# Editing a nanobody against a viral tail protein

The nanobody covered a patch of β-strands and adjoining loops on a tail protein from a viral metagenome. This surface was rich in serine, threonine and alanine, with exposed backbone along one strand.

Target sequence: MRDECMPSDEQSASAAILAADGWFHGITVITDGANAVTVDIYDNASAASGTKLIPTATITTSATDRIQTINPPKRIRVKNGIYASITCAGTVGYMVYHET

Starting nanobody: QVQLVESGGGLVQAGGSLRLACIASGRTSDIYLMAWFRQAPGKEREFVAAILWNSDTTYYGESVKGRFTISRDNAKNTVYLQMNRLKPEDTAVYFCAAGEDGINGLKRSRYFDFWGQGTQVTVSS

All structures and binding changes described here were computed, and none was observed experimentally. Residues are numbered sequentially along each chain, not by an antibody convention.

Initially, CDR3 residues 101–106 of the binder ran along target Tyr83–Gly90 and reached Ser12, Ser14 and Val92. Binder Tyr32 in CDR1 lay near target Asp40 and Tyr42, while CDR2 met target Thr38 and Thr87. Each candidate was made from the running best and compared with it.

## G105T

With G105T in CDR3, the nanobody was predicted to bind much more weakly. Binder Gly105 had formed backbone hydrogen bonds with target Cys88 and Gly90, but the candidate had no reliable pose. A branched side chain may not fit where the backbones approach so closely.

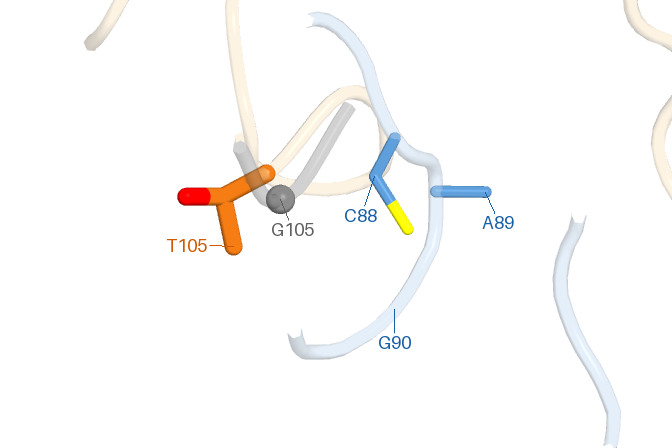
G105T near target Cys88, Ala89 and Gly90, with the old side chain in gray, the new in orange and target residues in blue. Throughout, dashed lines are the polar contacts of just the one model drawn; the discussion ignores those that don't recur across predictions.

## D101Y

Predicted binding was much weaker after D101Y in CDR3. Binder Asp101 had hydrogen-bonded to target Tyr83 and Ser85 and rested against Tyr83. No dependable placement emerged with tyrosine, whose ring was probably too large for this polar site.

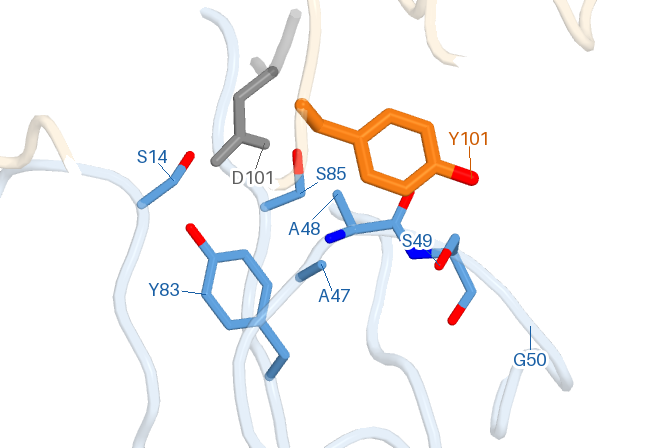
D101Y, overlaid on the earlier pose, near target Ser14, Tyr83 and Ser85.

## G105S

The G105S candidate was predicted to bind more weakly. Ser105 kept the backbone bond to target Cys88 but not to Gly90. Binder Asn104 left target Val92 and touched Ala13, and binder Tyr32 lost Ala48. Even a small side chain apparently disturbed the loop, though less than threonine had.

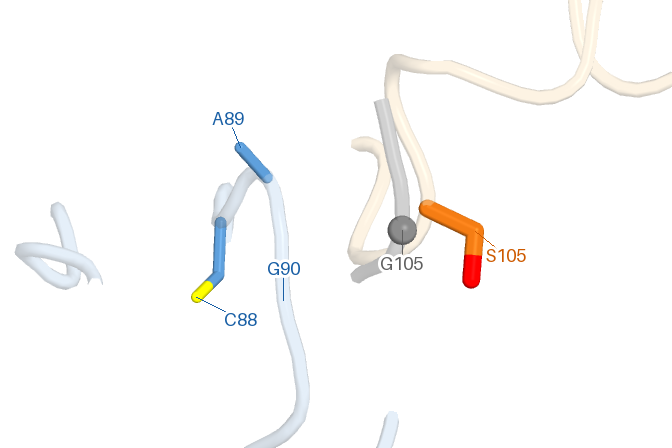
G105S beside target Cys88, Ala89 and Gly90.

## S55R

S55R in CDR2 left predicted binding about the same. Binder Ser55 had only grazed target Thr56, whereas arginine hydrogen-bonded to it, packed against it and formed a salt bridge with target Asp40. Repulsion from nearby target Lys52 may have offset these gains. The edit was not kept.

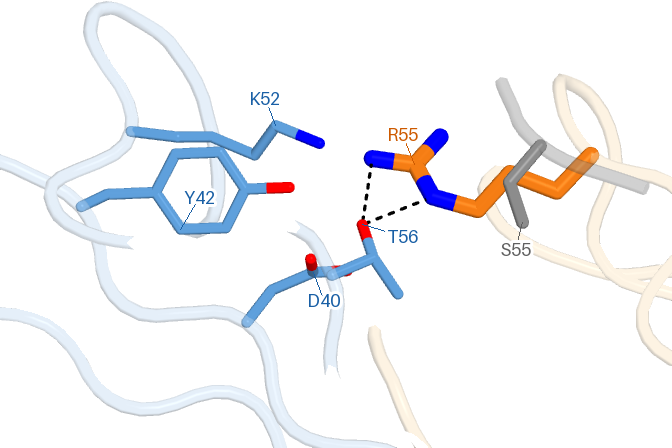
S55R among target Asp40, Tyr42, Lys52 and Thr56.

## Y32R and D101I

Together, Y32R and D101I gave much weaker predicted binding. Binder Tyr32 had hydrogen-bonded to target Asp40 and Ser85 and packed against Tyr42, Ala48 and Ser85. The pair removed its ring along with the hydrogen-bonding side chain of binder Asp101. The pose became uncertain, and neither edit could be singled out.

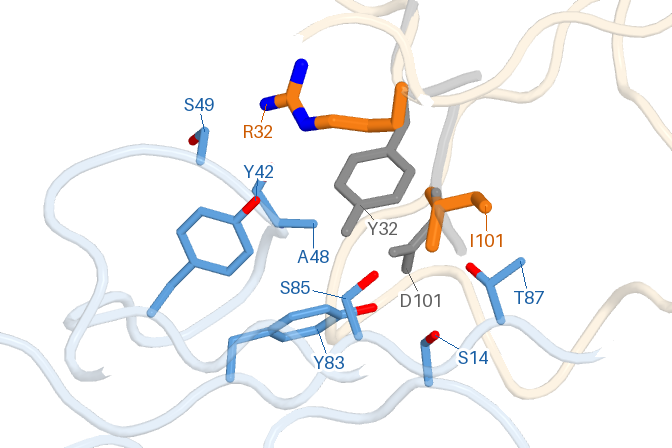
Y32R and D101I, overlaid on the earlier pose, near target Tyr42, Ala48, Tyr83 and Ser85.

## I103L and N104I

This CDR3 candidate, carrying I103L and N104I, was predicted to bind more weakly. Leu103 preserved the backbone bonds to target Ile86, Thr87 and Cys88. Ile104 packed against target Ala13, Ile86 and Val92 but lacked asparagine's hydrogen bonds to the Ser12 and Val92 backbone, and binder Leu106 lost Thr87. Leaving backbone groups without a polar partner may have been costly, although the edits were not separated.

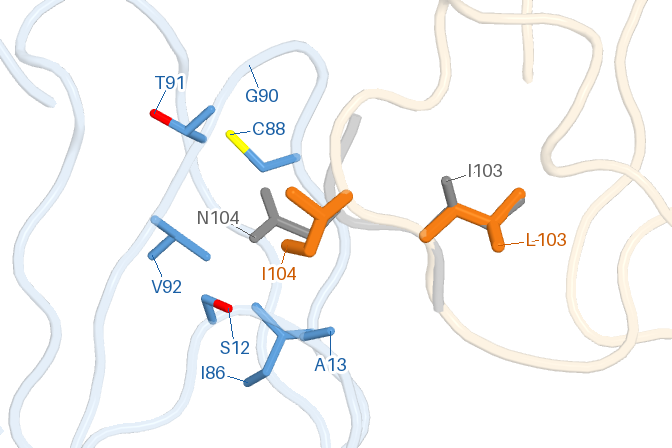
I103L and N104I near target Ser12, Ala13, Ile86 and Val92.

## Y32K and N104F

Much weaker binding was predicted for Y32K combined with N104F. Lysine removed the ring that lay against target Tyr42, and phenylalanine put a bulky nonpolar group where an amide had bonded to target backbone. With no trustworthy pose, either edit could have been responsible.

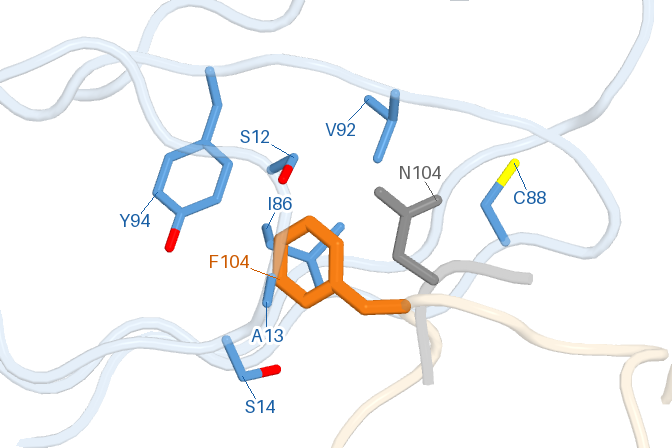
N104F, overlaid on the earlier pose, near target Ser12, Ile86, Val92 and Tyr94.

## K107I

K107I in CDR3 made the nanobody bind much more weakly in the prediction. Binder Lys107 had only brushed target Ala89, and the candidate's placement was unreliable, so contacts did not explain the loss. The loop may prefer a long, flexible, polar residue here.

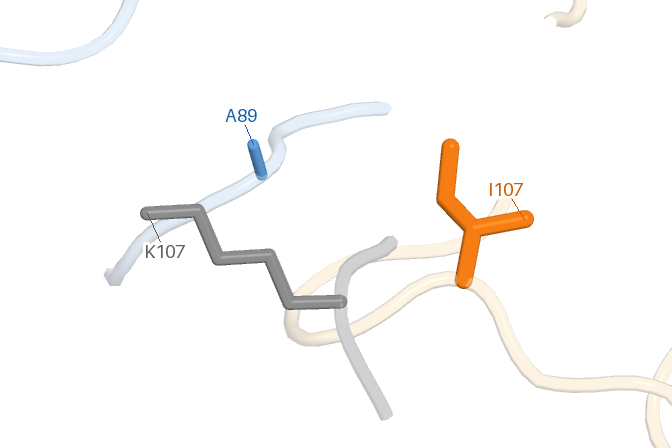
K107I beside target Ala89.

## L106I

The L106I candidate was predicted to bind about as tightly as the running best and was not retained. Like leucine, Ile106 packed against target Thr87 and Ala89 and bonded to the Cys88 backbone, though it no longer packed on Cys88. Binder Tyr59 and Lys107 gained contacts while Asn104 and Gly105 lost some, changes that apparently balanced out.

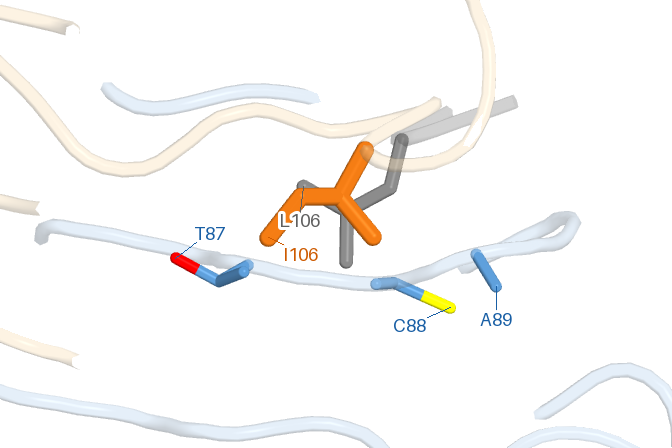
L106I against target Thr87, Cys88 and Ala89.

## Y59N

After Y59N in CDR2, predicted binding was much weaker. Binder Tyr59 had hydrogen-bonded to target Thr38 and packed against Thr87. The candidate found no convincing pose, perhaps because asparagine, although polar, lacks the ring's reach and packing surface.

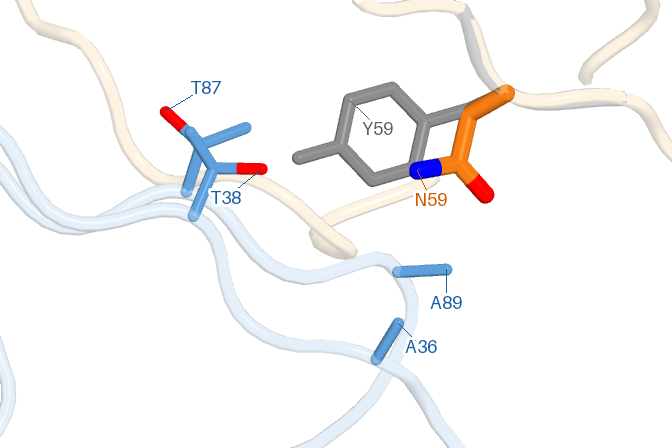
Y59N, overlaid on the earlier pose, near target Ala36, Thr38, Thr87 and Ala89.

## L33S

The CDR1 edit L33S was predicted to make binding much weaker. Binder Leu33 had made only marginal contact with target Thr87, too little to explain why the pose became uncertain. Its hydrophobic bulk may instead have supported the binder's own loops.

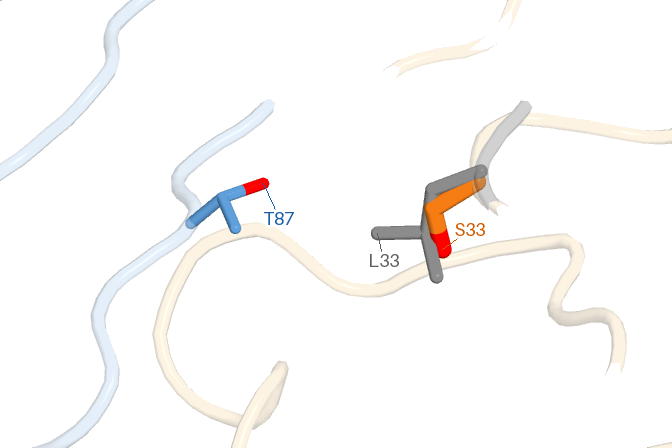
L33S, overlaid on the earlier pose, beside target Thr87.

## Y32S and L106N

A candidate with both Y32S and L106N was predicted to bind much more weakly. The edits replaced large side chains that had covered target Tyr42 and Ala48 on one side and Thr87–Ala89 on the other with smaller polar ones. Lost packing was a plausible cause, but no reliable pose emerged and neither edit was tested alone.

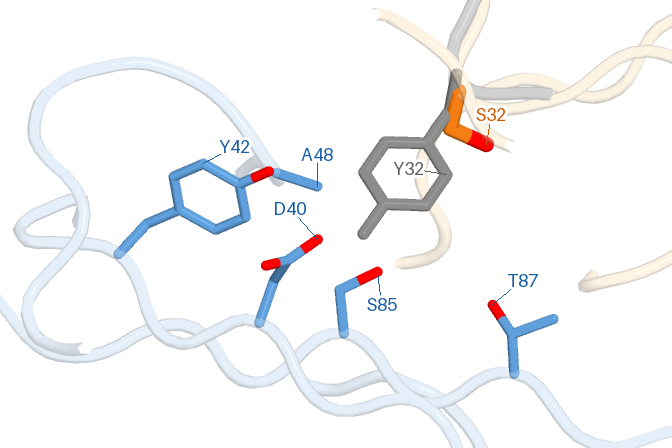
Y32S, overlaid on the earlier pose, near target Asp40, Tyr42, Ala48 and Ser85.

## N104T

With N104T, the nanobody was predicted to bind more tightly, and this candidate became the running best. Thr104 gave up the hydrogen bond to target Val92 but kept that to the Ser12 backbone, and it packed against Ile86 as well as Val92. Binder Tyr59 also gained a bond to the target Thr87 backbone. Threonine's hydroxyl and methyl plausibly suited this mixed site, whereas isoleucine had offered packing alone.

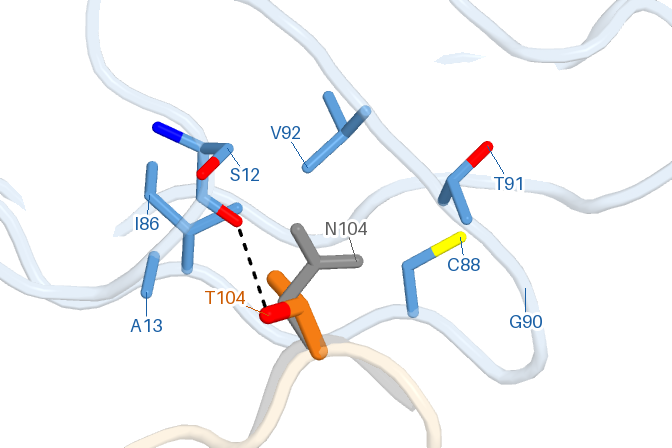
N104T among target Ser12, Ala13, Ile86 and Val92.

## D101T

Adding D101T gave tighter predicted binding, and the edit was carried forward with N104T. Thr101 preserved aspartate's contacts with target Tyr83 and Ser85 while also hydrogen-bonding to and packing against Ser14. Binder Tyr32 gained packing on target Asp40. The site thus seemed to need a compact hydrogen-bonding group rather than a negative charge.

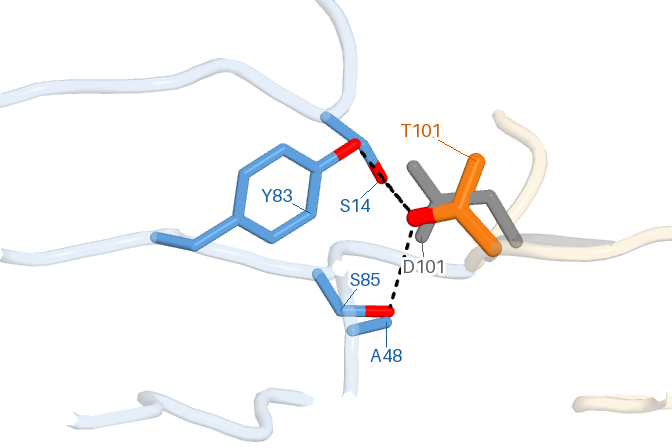
D101T among target Ser14, Ala48, Tyr83 and Ser85.

## L33V

The L33V candidate was predicted to bind more weakly than the running best and was discarded. Val33 lost leucine's faint contact with target Thr87, which binder Leu52 now touched. These small shifts explained little, but a milder loss than with serine fitted a supporting role for hydrophobic bulk.

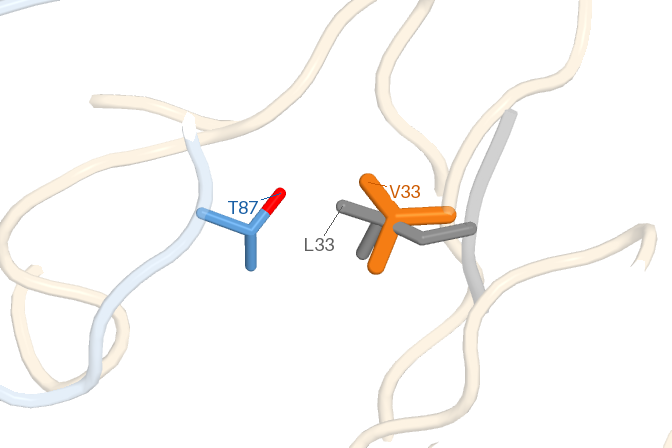
L33V beside target Thr87.

## K107R and Y111N

Tighter binding was predicted for K107R with Y111N, both in CDR3, and the pair entered the running best. Where lysine had scarcely met the target, Arg107 hydrogen-bonded to target Asn35 and the Ala89 backbone and packed against Ala89. Binder residue 111 had no persistent target contact before or after. Arginine's reach and hydrogen-bond donors offered a likely explanation, but its contribution was not isolated.

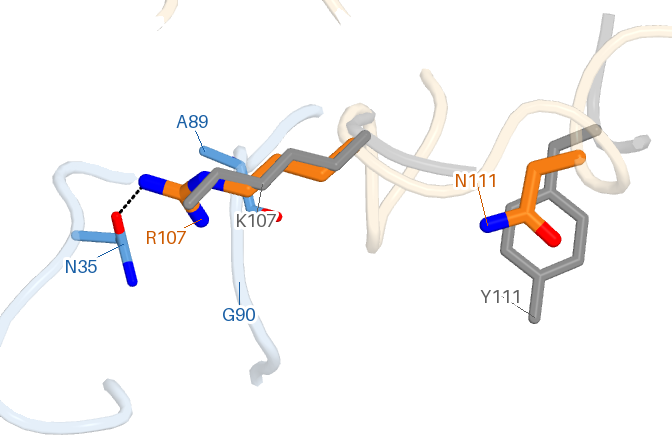
K107R and Y111N, with target Asn35, Ala89 and Gly90.

## The resulting design

The overall best carried D101T, N104T, K107R and Y111N. It had a confidently modelled interface and was predicted to bind much more tightly than the starting nanobody.

Final nanobody: QVQLVESGGGLVQAGGSLRLACIASGRTSDIYLMAWFRQAPGKEREFVAAILWNSDTTYYGESVKGRFTISRDNAKNTVYLQMNRLKPEDTAVYFCAAGETGITGLRRSRNFDFWGQGTQVTVSS

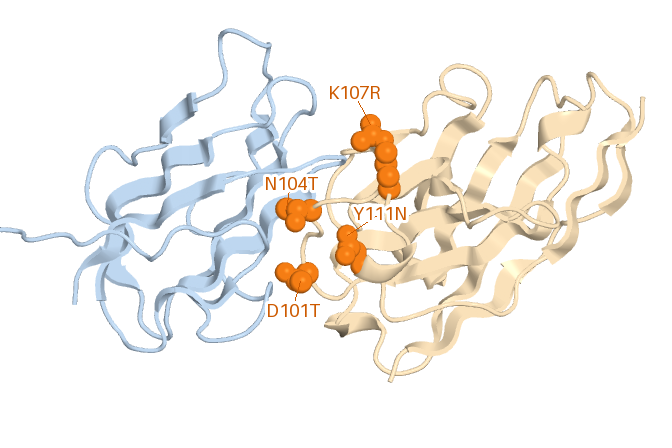
The final complex, with the target in pale blue, the binder in pale orange and side chains that differ from the start as orange spheres.

## What this target wants from a binder

The predictions favored a CDR3 whose backbone, from binder Gly102 to Leu106, bonded along target Ser85–Gly90. Glycine was preferred at binder position 105, and either leucine or isoleucine served at 106. Threonine suited position 101, facing target Ser14, Tyr83 and Ser85, and position 104, between target Ser12, Ile86 and Val92. Arginine at 107 reached target Asn35 and Ala89, although it was tested only with Y111N.

Outside CDR3, the predictions favored keeping binder Tyr59 over target Thr38 and Thr87, and Leu33 despite its minimal contact. Binder Tyr32 over target Asp40 and Tyr42 also appeared worth keeping, though it was only ever replaced in paired edits.

The models argued against adding a side chain at binder position 105, a large ring at 101, isoleucine at 107 and smaller residues at 33 or 59. Purely nonpolar residues at 101 and 104 fared poorly too, but only in combination with other edits. A salt bridge to target Asp40, made close to target Lys52, brought no predicted gain.